User: The target is a glutaredoxin family protein from Micrococcaceae: MSLQITVYTKDDCGDCARTKKLLTQKGIAHATKHVAEDNATLIASLRSISDAKGIPLGMPMVEVTNLDLGETEQWFGHRPDLVLQHIINPTRRRG
The starting minibinder is: SKFKSEEERNEVVNLAAKLLILVLEDEDNMEEDMKDAKASLKENGLSEKAADKIFEEFEKNIGYFKKLVKDGNKDELKKELKKIIVKVIKEDD

Predicted complex (target, then binder):
């Protein structure tokens, strides 16, 4: 199974560091995309995602694409539960 | 904690066990990891009272759990973690 994982980060972001640490500790390859405060286009794109989900924009944003299925999951914040569900055990049943 | 079915409860029990294993695997930051795991459990429908009790019981037994990790006893570790989680969740009902 091929996953493409990108962690969008900002400066002084403890949750960003914790998310990246979890992925690294599990040997999970991922890209980091730093979101500069003056990158209005990227910030607007991230806000569009958070607005669609009905939540405030918060970092990190984690994007997981299953390249075999063409499916993408996105979430905000440090979410070890979602890392387990979508990255470590991506075939887990949902209740 | 309110769960609609035994299947839903079992899924949260399994998730809790996996989250606690992640905590045990990150030895240097356990306090922060426990806080993150508790928040994740509440996002998955566990009451704050039940989550607090799970982490209380986890901390009481943490030396035993750390030994199981060190010895590579993953199946026993998962089993023992699930025992305390199930007990707490059933008492919360």
């Amino acid at each position: 199974m091929s996953l493409q994982i990108t962690v969008y980060t900002k400066d002084d972001c403890g949750d960003c560091a914790r998310t990246k640490k979890l992925l690294t500790q599990k040997g999970i390859a991922h890209a980091t995309k730093h979101v500069a405060e003056d990158n209005a286009t990227l910030i607007a794109s991230l806000r569009s995602i958070s607005d669609a989900k009905g939540i405030p924009l918060g970092m990190p944003m984690v994007e997981v694409t299953n390249l075999d299925l063409g499916e993408t999951e996105q979430w905000f914040g440090h979410r070890p539960d979602l890392v387990l569900q979508h990255i470590i055990n991506p075939t887990r049943r949902r209740g | 904690s309110k769960f609609k079915s035994e299947e839903e409860r079992n899924e949260v029990v399994n998730l809790a066990a996996k989250l606690l294993i992640l905590v045990l695997e990150d030895e240097d930051n356990m306090e922060e990891d426990m806080k993150d795991a508790k928040a994740s459990l509440k996002e998955n429908g566990l009451s704050e009272k039940a989550a607090d009790k799970i982490f209380e019981e986890f901390e009481k037994n943490i030396g035993y759990f750390k030994k199981l990790v060190k010895d590579g006893n993953k199946d026993e570790l998962k089993k023992e973690l699930k025992k305390i989680i199930v007990k707490v969740i059933k008492e919360d009902d």
Where do they meet?

Model: Binder helix 1 rests on target L22, P80, D81 and L84. The following loop and helix 2 face target R18, K21, Q25 and H78 through D81. Every structure and binding effect here is computed, not measured.

User: Round one changes the binder: N to E at position 14, K to E at 18, E to R at 43 and I to V at 62. K18 touches target L84, E43 target R79, the others nothing steadily. How would binding change?

Model: It is predicted to strengthen, and all four mutations enter the current lead. E18 keeps target L84, hydrogen-bonds to N89 and salt-bridges R92, which E14 also touches. That charge match may outweigh placing R43 against target R79.

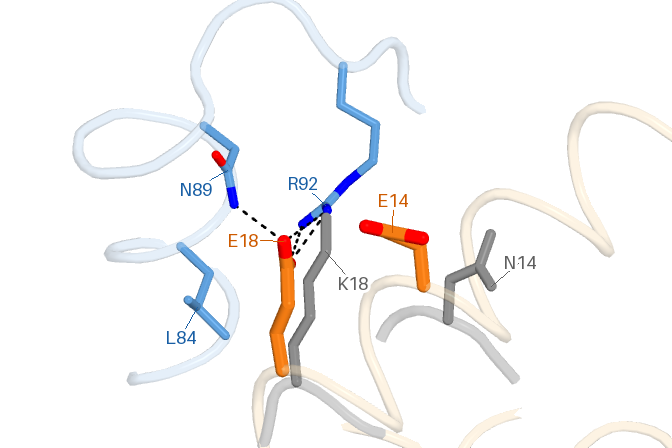
K to E at 18 and N to E at 14 near target L84, N89 and R92, with old side chains gray, new orange and target blue. Only one of the repeated predictions is pictured each time, with dashes for its possible hydrogen bonds; the description keeps to bonds found in a majority of the models.

User: Can E to R at position 7 with N to D at 29 be considered beneficial? E7 has no steady partner; N29 grazes target K21.

Model: Yes, the prediction improves, and both are kept. R7 only brushes target G95, so D29's new salt bridge with target K21 is the likelier cause.

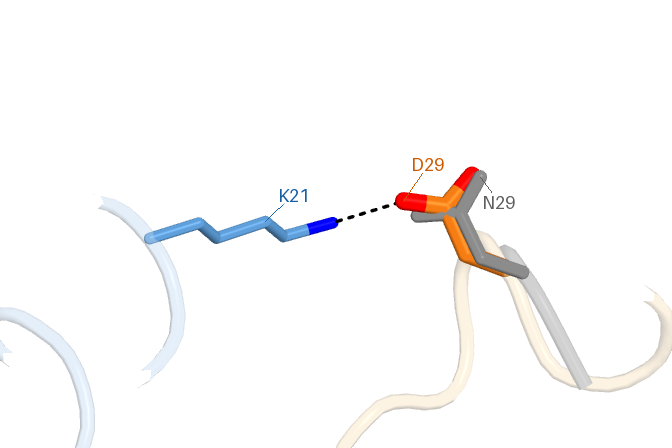
N to D at 29 beside target K21.

User: Does D to N at position 26 with N to G at 44 outperform the current lead? D26 bonds to target K21 and Q25, N44 to target D81 and Q85.

Model: No, it is predicted to underperform. N26 holds target K21 without a charge, and G44 loses both hydrogen bonds, losses that new salt bridges elsewhere apparently cannot offset.

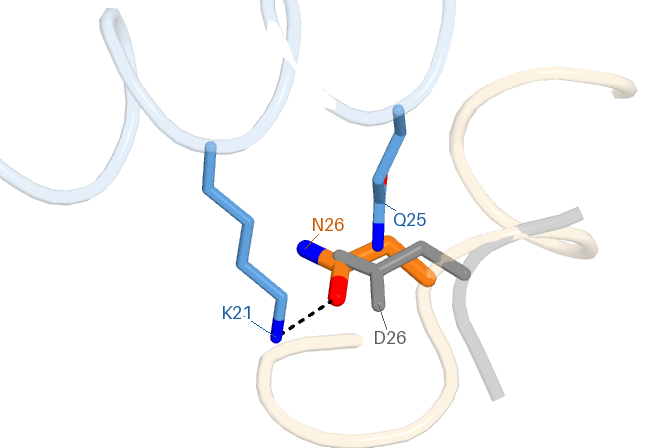
D to N at 26 near target K21 and Q25.

User: How would D to N at position 26 act alongside L to E at 22? Binder L22 sits against target L22 and L84.

Model: Predicted binding weakens sharply. N26 again forfeits its salt bridge. E22 pairs with target K26 but leaves L84, and charge probably suits this hydrophobic patch poorly.

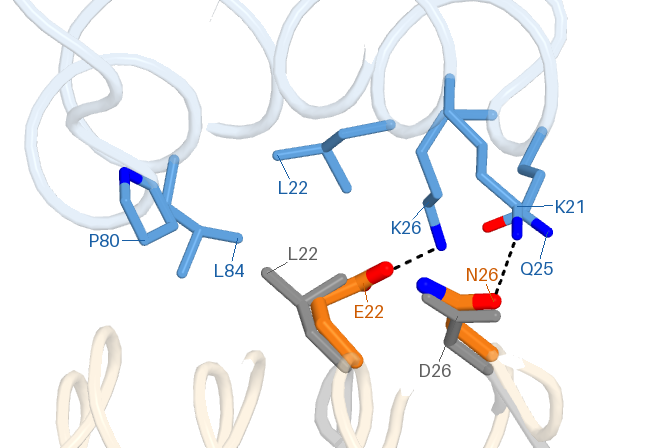
L to E at 22 and D to N at 26 near target K21, L22, K26 and L84.

User: Is D to L at position 36 with S to E at 40 beneficial? D36 bonds to target R18 and H78, S40 to target D81.

Model: No, it is predicted to be severely detrimental, with no reliable docking. Leucine cannot make those polar bonds, and glutamate may repel target D81.

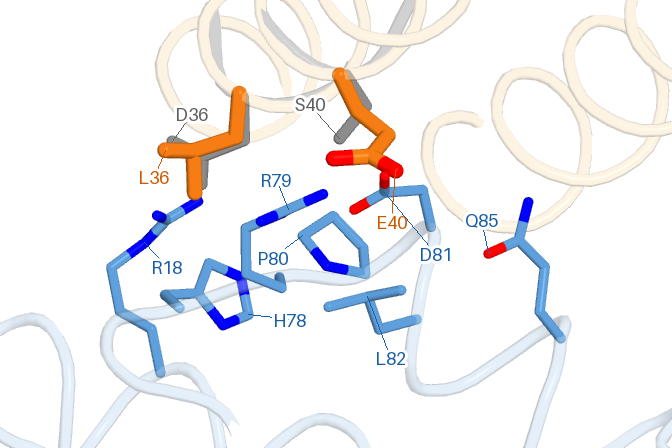
D to L at 36 and S to E at 40, overlaid on the earlier pose near target R18, H78 and D81.

User: Does E to A at position 18 with D to Y at 28 beat the current lead? E18 engages target L84, N89 and R92; D28 skims target K21.

Model: No, it falls behind in the model. Y28 still skims target K21, while A18 retains only target L84, suggesting the glutamate's polar bonds matter.

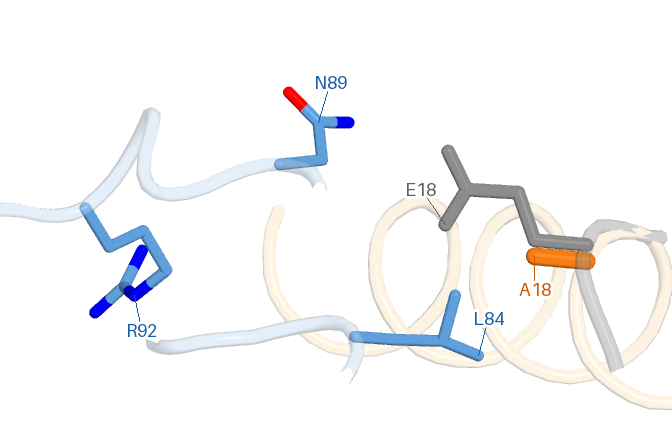
E to A at 18 near target L84, N89 and R92.

User: What would R to P at position 7, E to D at 25, D to K at 26 and D to E at 36 do? These residues respectively touch target G95, K26, K21/Q25 and R18/H78.

Model: They are expected to weaken binding greatly. P7 loses contact and D25 keeps its salt bridge. Binder K26 likely repels target R18 and K21, while the longer E36 hardly engages target R18 or H78.

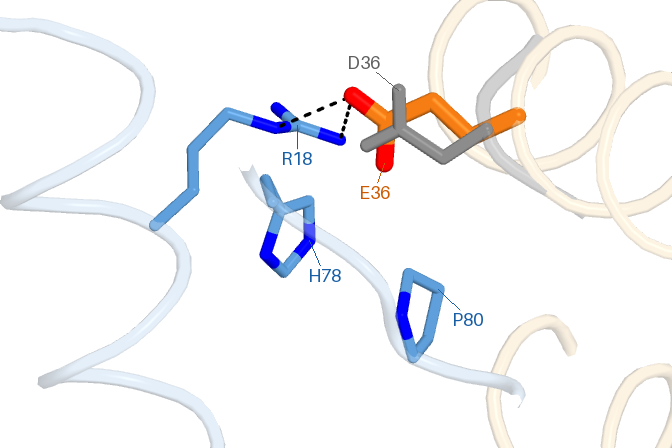
D to E at 36 near target R18 and H78.

User: Does D to S at position 26 with E to D at 32 help? D26 holds target K21 and Q25; E32 has a backbone hydrogen bond with target R18.

Model: No, the predicted effect is detrimental. D32 preserves its bond, but S26 merely brushes target Q25, and binder D29 also loses target K21. The loop seems to need its acid at 26.

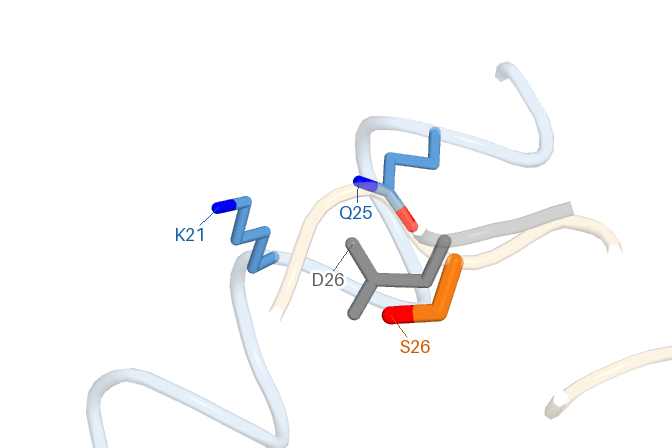
D to S at 26 near target K21 and Q25.

User: Do E to D at position 11, E to V at 18, D to N at 29 and D to Y at 33 outperform the current lead? E11 grazes target R93; the others salt-bridge target R92, K21 and R18, respectively.

Model: No, they fare far worse in prediction, and the binder's placement becomes uncertain. Removing three acids that face basic residues is a plausible cause.

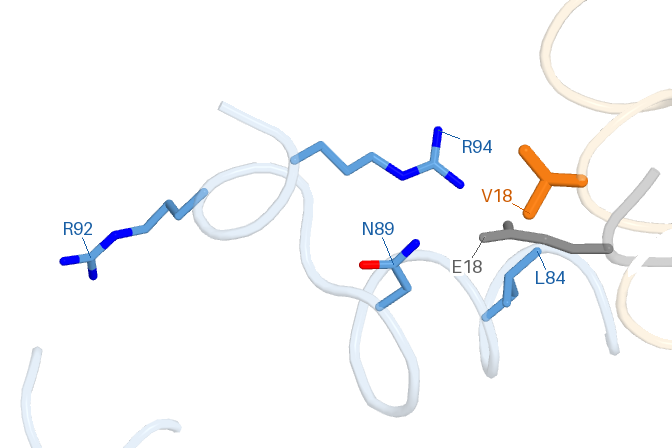
E to V at 18 near target L84, N89 and R92.

User: How would S to D at position 40 with R to P at 43 alter the interaction? S40 bonds to target D81; R43 lies against target R79.

Model: The model weakens it considerably. D40 salt-bridges target R79 but crowds the like-charged D81. P43 nearly loses target R79 and may distort helix 2.

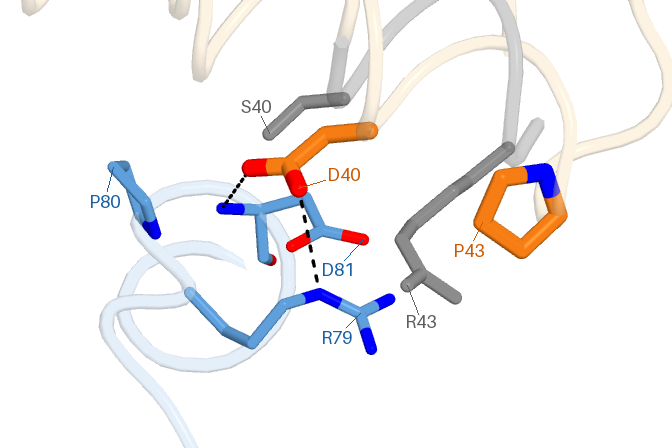
S to D at 40 and R to P at 43 near target R79 and D81.

User: Are E to K at position 18, E to D at 59, F to Y at 65 and E to A at 91 beneficial? Only E18 contacts the target, at L84, N89 and R92.

Model: No, they are predicted to hurt. K18 retains only target L84 and the rest stay out of contact, so the charge reversal is the likeliest cause.

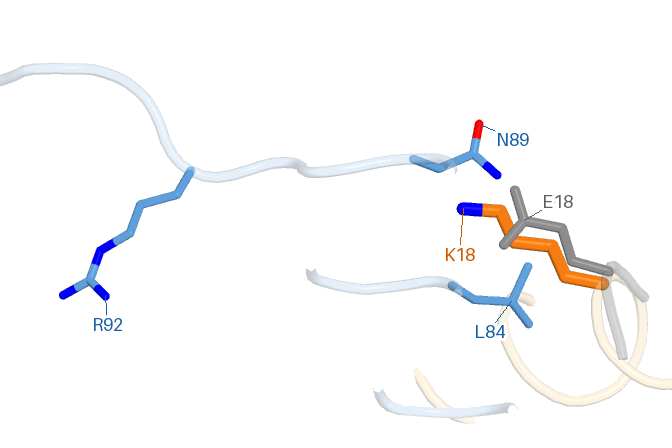
E to K at 18 near target L84, N89 and R92.

User: Does E to K at position 18 beat the current lead when joined by R to S at 7, E to L at 11 and D to I at 28? Those three graze target G95, R93 and K21, respectively.

Model: No, computed binding is far poorer. K18 again lacks the polar bonds, and all three peripheral contacts vanish, possibly compounding the loss.

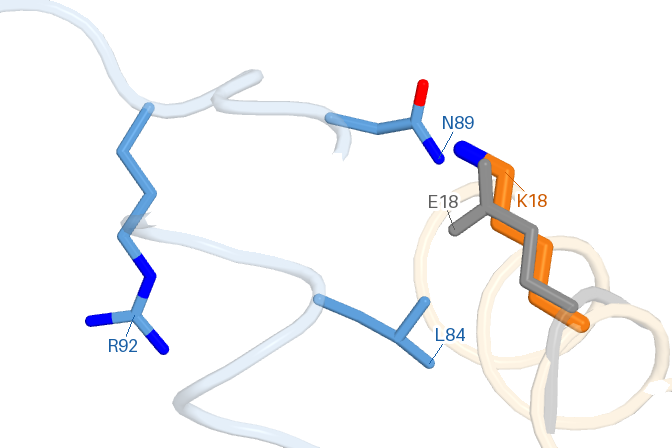
E to K at 18 beside target L84, N89 and R92.

User: What would E to D at position 11 with D to Q at 29 do? E11 grazes target R93; D29 salt-bridges target K21.

Model: Predicted binding weakens. D11 loses contact and neutral Q29 only skims target R18 and K21, suggesting that charge matters at 29.

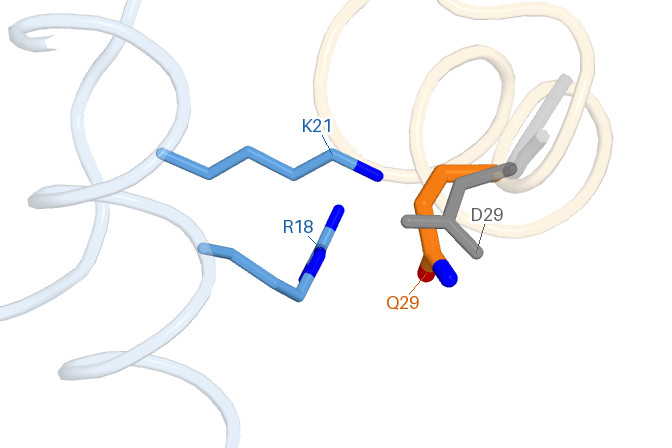
D to Q at 29 near target R18 and K21.

User: Is R to H at position 43 with K to Y at 74 beneficial? R43 lies against target R79; K74 has no steady partner.

Model: Yes, it is predicted to help, and both join the current lead. Y74 stays out of contact. H43 keeps touching target R79, probably with less repulsion.

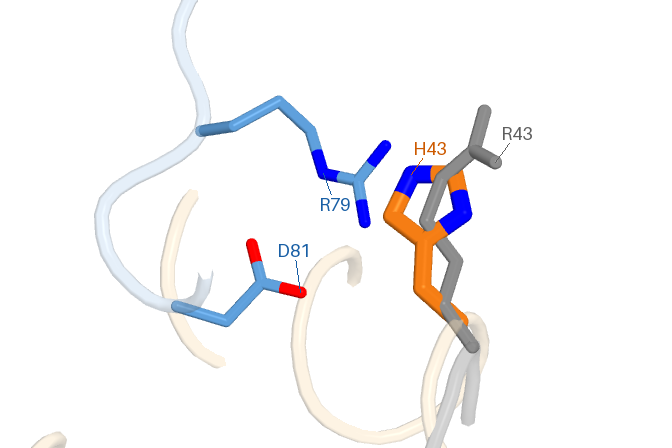
R to H at 43 near target R79 and D81.

User: Does E to K at position 18 with L to K at 22 outperform the current lead? E18 now contacts target L84 and N89; binder L22 contacts target L22 and L84.

Model: No, it is predicted to do far worse, with no dependable binding arrangement. Both lysines probably clash with this basic surface, and one replaces a hydrophobic anchor.

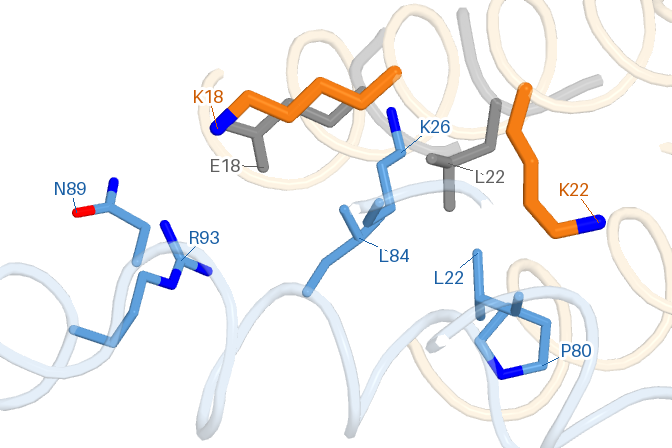
L to K at 22 and E to K at 18 near target L22, K26, L84 and N89.

User: How would E to I at position 18 with H to F at 43 affect binding? E18 holds target L84 and N89; H43 touches target R79.

Model: It is expected to weaken markedly. I18 and F43 still touch target L84 and R79, but the N89 bond goes, and binder L15 loses target L84 and Q85. Hydrophobic contact alone seems insufficient here.

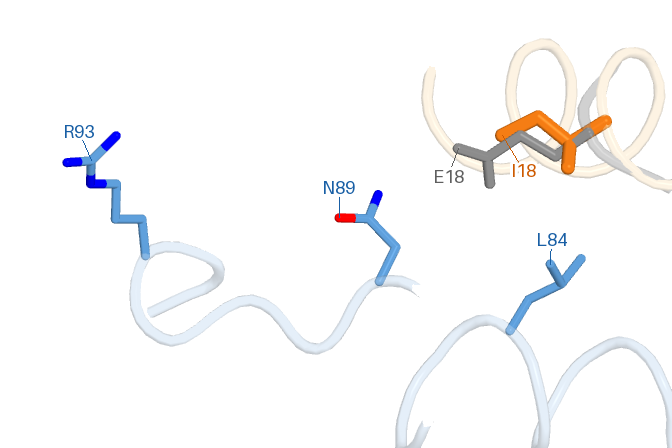
E to I at 18 near target L84 and N89.

User: Which design is best overall, and what does this target want?

Model: The round fourteen design, predicted to bind far better than the start: SKFKSERERNEVVELAAELLILVLEDEDDMEEDMKDAKASLKHNGLSEKAADKIFEEFEKNVGYFKKLVKDGNYDELKKELKKIIVKVIKEDD

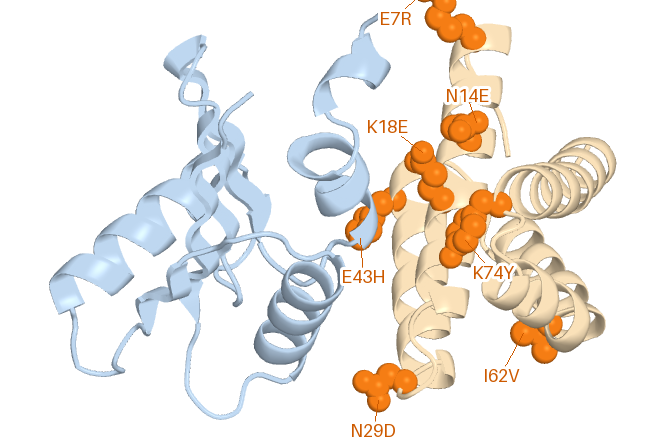
The final complex, target pale blue and binder pale orange, with mutated side chains as orange spheres.

The predictions favor a hydrophobic center bordered by acids, though mutations always come in groups, so individual roles are inferred. Binder L15, L19 and L22 cover the patch around target L84, with E18 bonding to target N89. Binder E25 pairs with target K26, while aspartates at 26, 29, 33 and 36 meet target K21 and R18. Neutral, polar S40 and N44 suit target D81, and H43 suits target R79.

The predictions disfavor charge at binder position 22, losing the acid at 18, 26 or 29, replacing D36, an acid at 40, and proline at 43.